Side-chain replacements in a minibinder against a Lacticaseibacillus paracasei phage protein

The target was a phage protein from Lacticaseibacillus paracasei, or possibly one domain of it. Its site was a mostly helical surface, rich in aliphatic and aromatic side chains, beside a loop carrying several charges.

Target sequence: MKLDSDKLTAIIETINDDLYVTDLTTEKLQERVAAYTDDDGKMGIGDFAQWMMQESRDYTTIYTRRLIEALAAAGYLNDPGK

Starting binder, 78 residues: VKKLLKKILKILKKVEKDYPPDASLRMIIEIVEIGIEMVYDSDNEEDDKIILKQITALVKKLPKKIQKRILKALKKLN

Predicted complex (target, then binder):
Amino acid sequence: MKLDSDKLTAIIETINDDLYVTDLTTEKLQERVAAYTDDDGKMGIGDFAQWMMQESRDYTTIYTRRLIEALAAAGYLNDPGK
Amino acid sequence: VKKLLKKILKILKKVEKDYPPDASLRMIIEIVEIGIEMVYDSDNEEDDKIILKQITALVKKLPKKIQKRILKALKKLN
Repeated sequence: MKLDSDKLTAIIETINDDLYVTDLTTEKLQERVAAYTDDDGKMGIGDFAQWMMQESRDYTTIYTRRLIEALAAAGYLNDPGK
Repeated sequence: VKKLLKKILKILKKVEKDYPPDASLRMIIEIVEIGIEMVYDSDNEEDDKIILKQITALVKKLPKKIQKRILKALKKLN
């Protein structure tokens, strides 16, 4: 099956929708930020910056993996050596 | 710092209204909202620069059309 622009766009939109309701919910972000906060639920500027950097890295990793998985599941990836 | 974050939030939400939902933009909005709630506020240019640098890095991962509009607005914050 050939990957065309419309099919790729649909795959990307599905991944975006899924991330929004799974990994990027307010609840999930608040669970992850807890490691950067003190006993009062507050954080310094350095901790906030580090948390933002980690969230950015996590987003890229999760998105990239899900894109590869979605392409494979749809039959667009031929993995002859794996 | 909270004053800067609130200005950034207004820019992000204004842009969000003009585009279909985007998970990466929504994530940045939530991150900024969490920061407004949880960060110890400071009135310090150096801390503002740190925050703006990190927000800019997050914005640069957005789709280019959304990114360009947000970056243009962020530059006006000085």

Every structure and binding effect described here was predicted by computer, not measured. At the outset, binder helix 2 ran from target Tyr20 and Tyr59 past Trp51 to the loop at Met43, while binder helix 3 lay along target Ile45, Met52 and Ser56. Each step was made from, and compared with, the best design so far, called the parent sequence.

1. S24I/Y40E/Q54V changed a serine touching target Tyr59, a loop tyrosine hydrogen-bonded to target Asp38, and a glutamine against target Ala49 and Met52. Predicted affinity was about the same, and the parent sequence stayed. Binder Glu40 sat near the like charge of target Asp38 but kept the backbone hydrogen bond to target Met43, which may explain the tolerance.

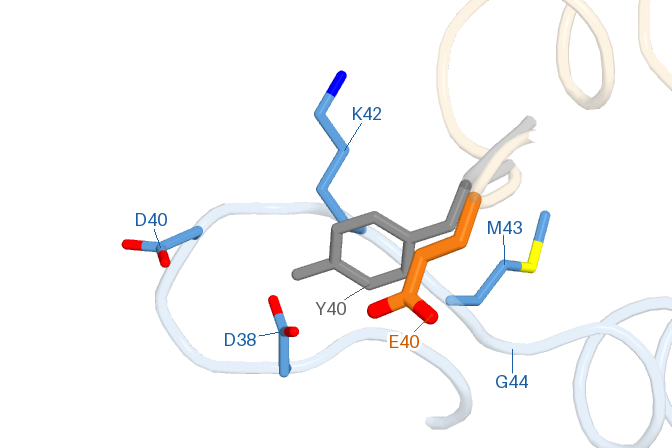
Y40E beside target Asp38, Lys42 and Met43, with the old side chain gray, the new one orange and target residues blue. Each close-up shows one of several predicted models, with close polar atoms joined by dashes; a bond that most other predictions lack is treated as absent in the text.

2. In M27Q/M38Y/Q54V, the two helix 2 methionines had touched target Leu24 and Val33, and the glutamine target Ala49 and Met52. The variant ranked level and was not kept. Binder Tyr38 added packing on target Thr37 and Met43, but binder Glu30 lost target Thr26 and Leu29, so gains and losses may have cancelled.

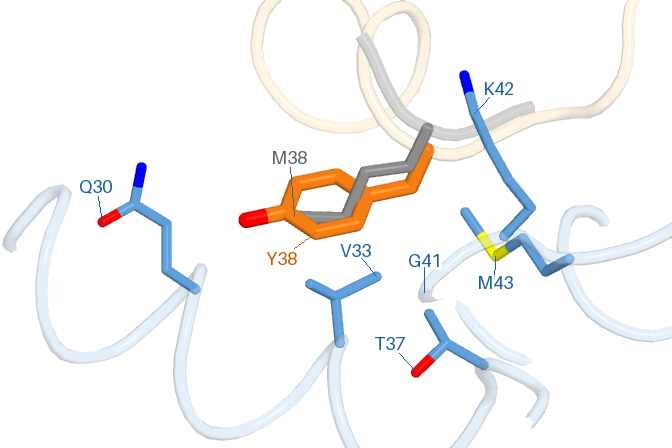
M38Y among target Val33, Thr37 and Met43.

3. A23L/S24D/I31F altered helix 2 where it met target Asn16 and Tyr20, Tyr59, and Trp51 and Met52, respectively. It was a comparable predicted binder, and the parent sequence remained. Binder Leu23 and Phe31 reached additional target residues, and binder Asp24 hydrogen-bonded to target Tyr59. There seemed to be room for bulk here, though binder Met27 slipped off target Leu24.

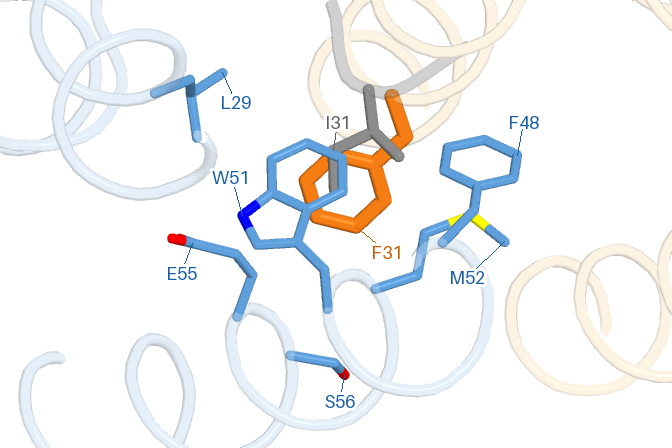
I31F next to target Trp51, Met52 and Glu55.

4. V39L/S42T/I55E replaced a loop valine on target Ile45 and Phe48, a serine grazing target Ile45, and a helix 3 isoleucine on target Met52. The ranking hardly moved, and nothing was carried forward. Binder Leu39 lay against target Met43, Gly44 and Phe48, while binder Glu55 only brushed target Met52, suggesting that this particular contact was dispensable.

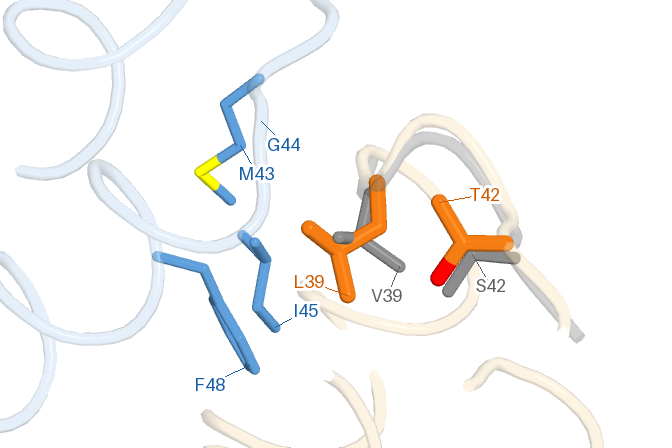
V39L and S42T near target Met43, Ile45 and Phe48.

5. Before I31L/I34R/G35N, binder Ile31 touched target Trp51 and Met52, binder Ile34 nestled among target Leu29, Gln30, Val33 and Trp51, and binder Gly35 skimmed target Met43 and Phe48. Predicted affinity was far lower. Binder Arg34 left that cluster to hydrogen-bond with target Thr26 and the Leu24 backbone. Lost hydrophobic packing was a likely cost, as was placing the polar binder Asn35 against target Trp51.

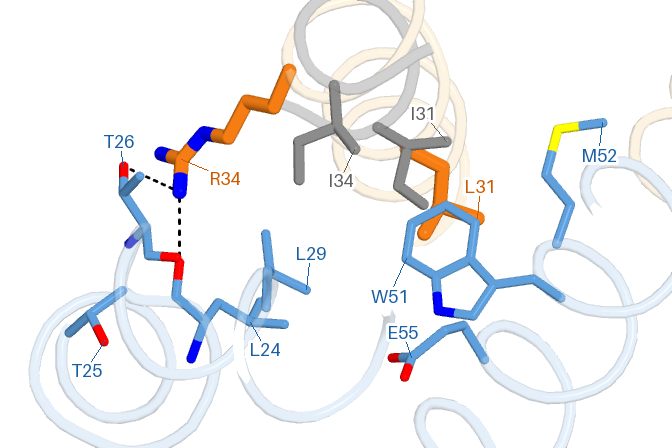
I34R and I31L with target Leu24, Thr26, Leu29 and Trp51.

6. L5S/R26E/V39A/Y40F changed a helix 1 leucine on target Phe48, an arginine on target Tyr20, and the loop pair covering target Asp38, Lys42, Met43, Ile45 and Phe48. The design ranked far worse. It could not be placed reliably, so there were no new contacts to read. Shrinking two hydrophobic neighbours of target Phe48 was one plausible cause.

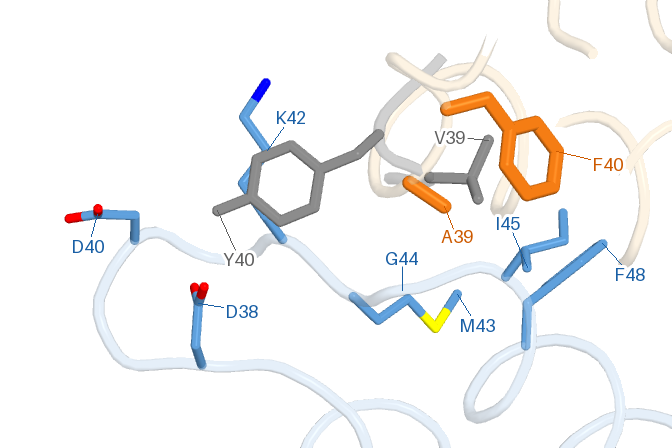
Y40F and V39A by target Asp38, Met43, Ile45 and Phe48.

7. M38K/S42D/D47N involved the methionine on target Val33 and two residues at target Ile45, the serine only just in reach. Predicted affinity was essentially unchanged, so the parent sequence stood. Binder Lys38 contacted target Val33 and Met43 and retained the backbone bond to the latter, its long aliphatic stem probably standing in for methionine.

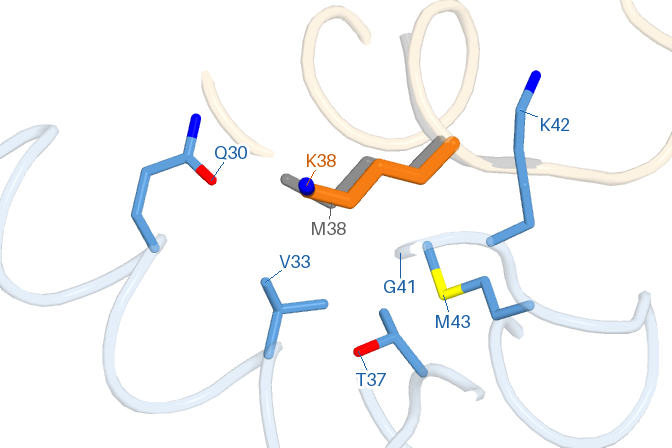
M38K alongside target Val33, Lys42 and Met43.

8. A23P/Y40D/Q54V replaced the alanine on target Asn16 and Tyr20, the tyrosine on target Asp38, Lys42 and Met43, and the glutamine on target Ala49 and Met52. This was a far poorer predicted binder, with no dependable binding mode. Binder Asp40 might have been repelled by the target's loop aspartates, but glutamate had been tolerated there, so charge alone was not a sufficient explanation.

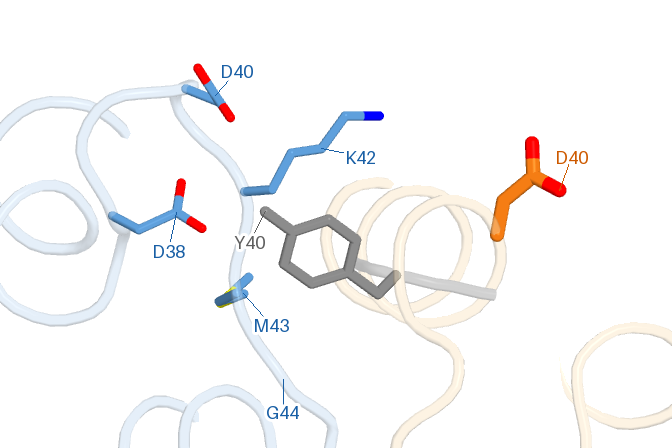
Y40D, with the variant laid onto the earlier design's pose, near target Asp38, Asp40 and Lys42.

9. E30F/V39Y/Y40R/L58Y changed a glutamate hydrogen-bonded to target Thr26, the loop pair spanning target Asp38 to Phe48, and a leucine on target Met52 and Ser56. It ranked far worse. Yet binder Arg40 formed salt bridges with target Asp38 and Asp40, and all three new aromatic residues found partners. The contacts did not explain a drop this large.

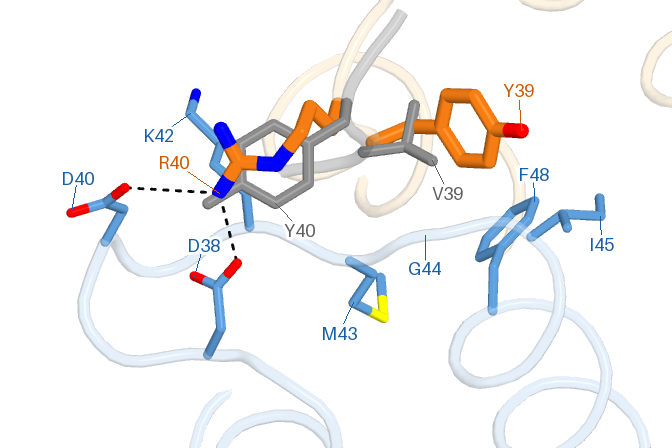
Y40R and V39Y with target Asp38, Asp40, Ile45 and Phe48.

10. A23M/G35Y/Q54F enlarged the alanine at target Asn16 and Tyr20, the glycine close to target Met43 and Phe48, and the glutamine at target Ala49 and Met52. Predicted affinity fell sharply, and the binder's placement became uncertain. A ring at binder position 35 may have kept the helices apart, although that replacement was not tested alone.

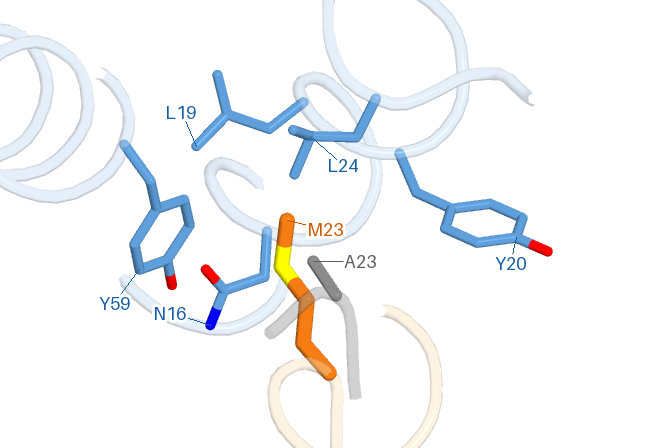
A23M among target Asn16, Leu19, Tyr20 and Tyr59.

11. For M27G/V39D/Q54V, the original partners were target Leu24, Ile45 and Phe48, and Ala49 and Met52, in that order. The variant was a poorer predicted binder. Binder Gly27 made no lasting contact, and binder Asp39 moved to target Lys42 and the Met43 backbone, leaving binder Tyr40 to cover target Ile45 and Phe48. A carboxylate probably suited that greasy patch badly.

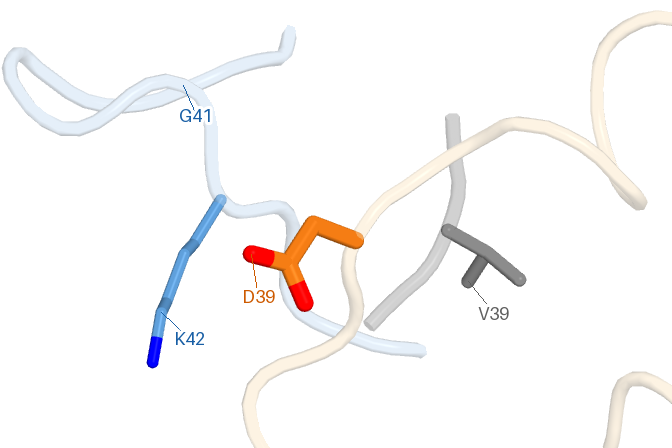
V39D, with the old binder laid onto the new pose, beside target Gly41 and Lys42.

12. S24L/R26Y/M38L changed helix 2 residues resting on target Tyr59, Tyr20 and Val33, respectively. The design ranked better and became the parent sequence. All three positions kept those partners, while binder Tyr26 added a hydrogen bond to target Thr26 and binder Leu38 added packing on target Met43. Less polar side chains plausibly matched these aromatic and aliphatic surfaces, but none could be credited individually.

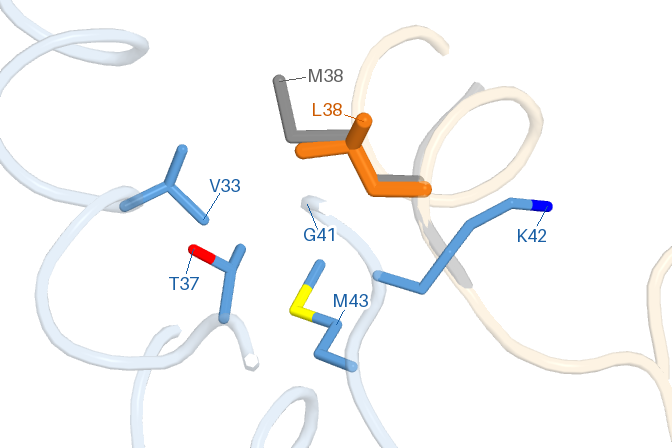
M38L with target Val33, Thr37 and Met43.

13. G35W/L58K/K61H replaced the glycine near target Met43 and Phe48, the leucine on target Met52 and Ser56, and a lysine hydrogen-bonded to target Thr60. Predicted affinity was much lower. Binder Trp35 reached target Ile45, Phe48 and Met52, but binder Val1, Leu5, Leu24 and His61 lost their contacts. The indole may have acted as a wedge, consistent with the other variants that enlarged this glycine.

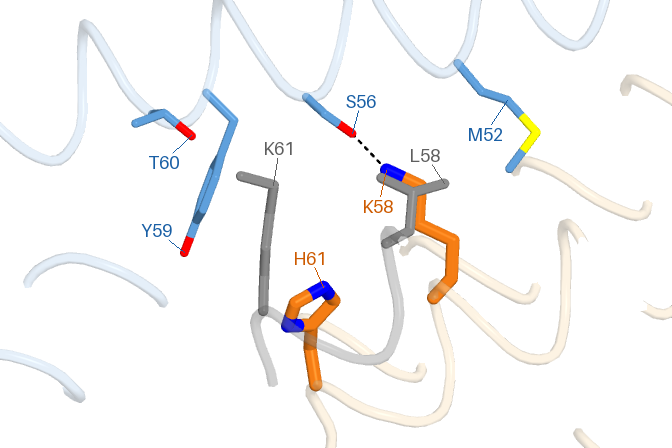
L58K and K61H facing target Met52, Ser56 and Thr60.

14. L5S/I34V/K61R altered the leucine on target Phe48, the isoleucine among target Leu29, Gln30, Val33 and Trp51, and the lysine at target Thr60. The result was a far poorer predicted binder whose position could not be trusted. Reduced hydrophobic bulk was a reasonable suspect, but L5S had also appeared in step 6, so the shorter binder Val34 was not necessarily responsible.

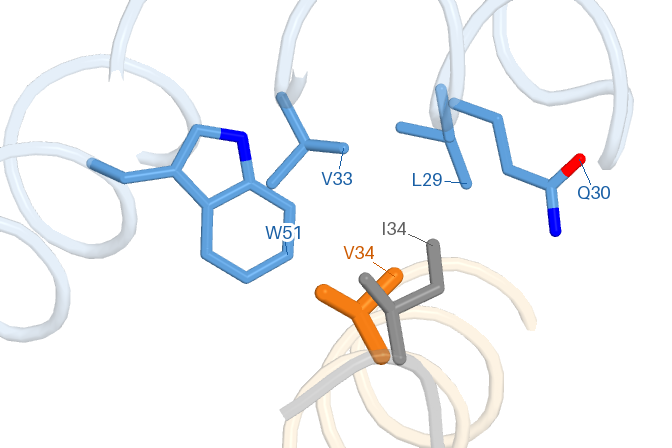
I34V amid target Leu29, Gln30, Val33 and Trp51.

15. E30P/I34T/D47H changed the glutamate at target Thr26 and Leu29, the same clustered isoleucine, and an aspartate on target Ile45. It ranked far worse, and no convincing complex emerged. Proline in mid-helix removes a backbone hydrogen bond and may have distorted binder helix 2, while threonine would have offered the hydrophobic cluster a smaller, more polar partner.

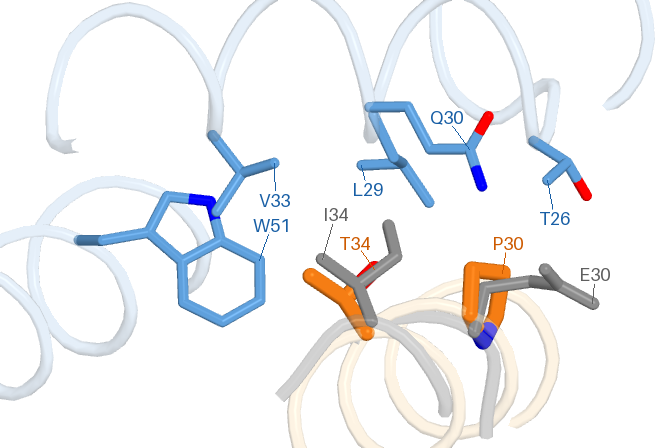
I34T and E30P near target Thr26, Leu29, Val33 and Trp51.

16. A23P/E30K/V39L/N44D replaced residues touching target Asn16 and Tyr20, Thr26 and Leu29, and Phe48, plus a loop asparagine with no regular partner. Predicted affinity was higher, and all four replacements entered the parent sequence. Binder Pro23 added target Leu19, and binder Leu39 spread over target Met43, Gly44, Ile45 and Phe48, though binder Lys30 lacked the bond to target Thr26. Proline is easily accommodated at a helix start and may have helped here, which suggested that A23P alone did not account for step 8.

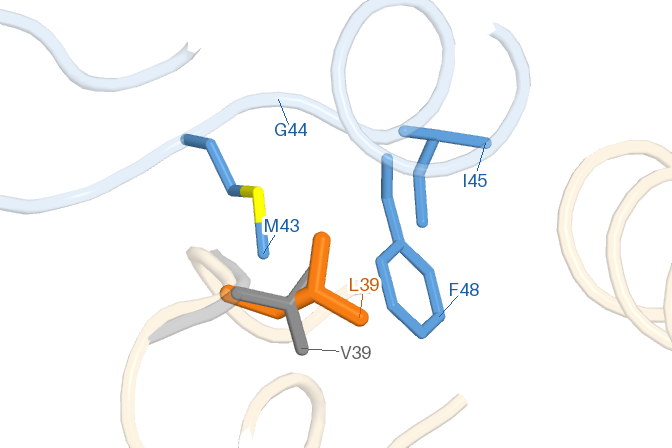
V39L against target Met43, Gly44, Ile45 and Phe48.

17. K17S/L24F/L39V changed a helix 1 lysine without a stable target contact and the leucine on target Tyr59, and reverted the loop leucine lying across target Met43 to Phe48. This was a better predicted binder and became the parent sequence. Binder Phe24 touched target Ser56 and Tyr59, binder Pro23 also reached that tyrosine, and binder Val39 settled on target Ile45 and Phe48. Fuller packing around target Tyr59 was a likely contributor, though not an isolated one.

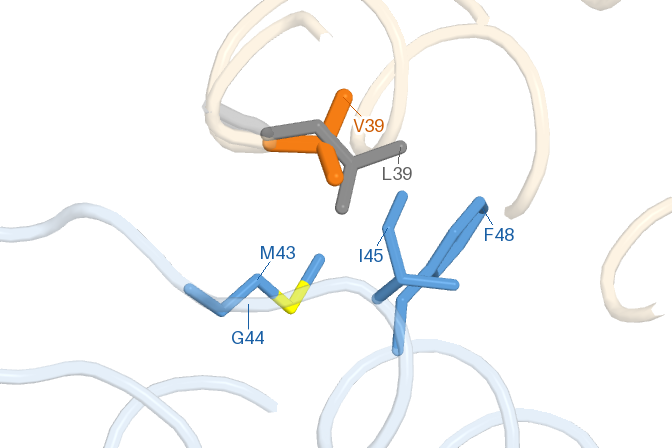
L39V beside target Met43, Gly44, Ile45 and Phe48.

18. V1Q/D22E/K30T/Q54K involved the terminal valine on target Ile45, an aspartate grazing target Tyr20, the lysine now hydrogen-bonded to target Thr26, and the glutamine on target Ala49, Met52 and Met53. Predicted affinity was far lower. Binder Lys54 kept the same neighbours, but binder Pro23, Ile51 and Leu58 lost target Tyr59, Phe48 and Ser56, respectively. A charge beside the methionines may have shifted the binder, although the cause remained unclear.

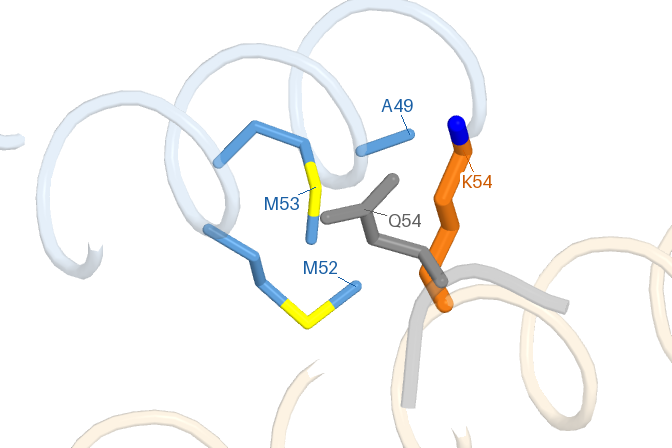
Q54K next to target Ala49, Met52 and Met53.

The best design came from step 17. It carried K17S/A23P/S24F/R26Y/E30K/M38L/N44D, ranked far better than the start, and had a confidently predicted interface.

Final binder: VKKLLKKILKILKKVESDYPPDPFLYMIIKIVEIGIELVYDSDDEEDDKIILKQITALVKKLPKKIQKRILKALKKLN

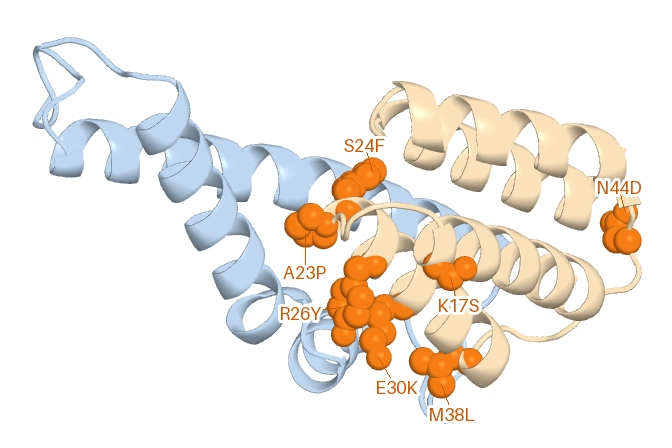
The whole final complex, with the target pale blue, the binder pale orange and the side chains that differ from the start as orange spheres.

The predictions favored a hydrophobic centre on binder helix 2, with Ile31 and Ile34 against target Trp51 and its neighbours, and glycine at binder position 35. At the start of that helix they favored Pro23, Phe24 and Tyr26, whose rings covered target Tyr20 and Tyr59. At the other end, binder Leu38 and Tyr40 made backbone hydrogen bonds to target Met43, and valine or leucine at binder position 39 covered target Phe48. Binder Leu5, Ile51 and Leu58 extended the nonpolar surface, while binder Lys30 and Lys61 supplied hydrogen bonds at its edges.

The predictions disfavored designs that enlarged binder Gly35, made binder Leu5 or Ile34 smaller or more polar, put alanine, aspartate or tyrosine at binder position 39, or placed proline in the middle of helix 2. Added salt bridges did not guarantee higher predicted affinity. Because the replacements always came in groups, these preferences are best read as patterns across designs.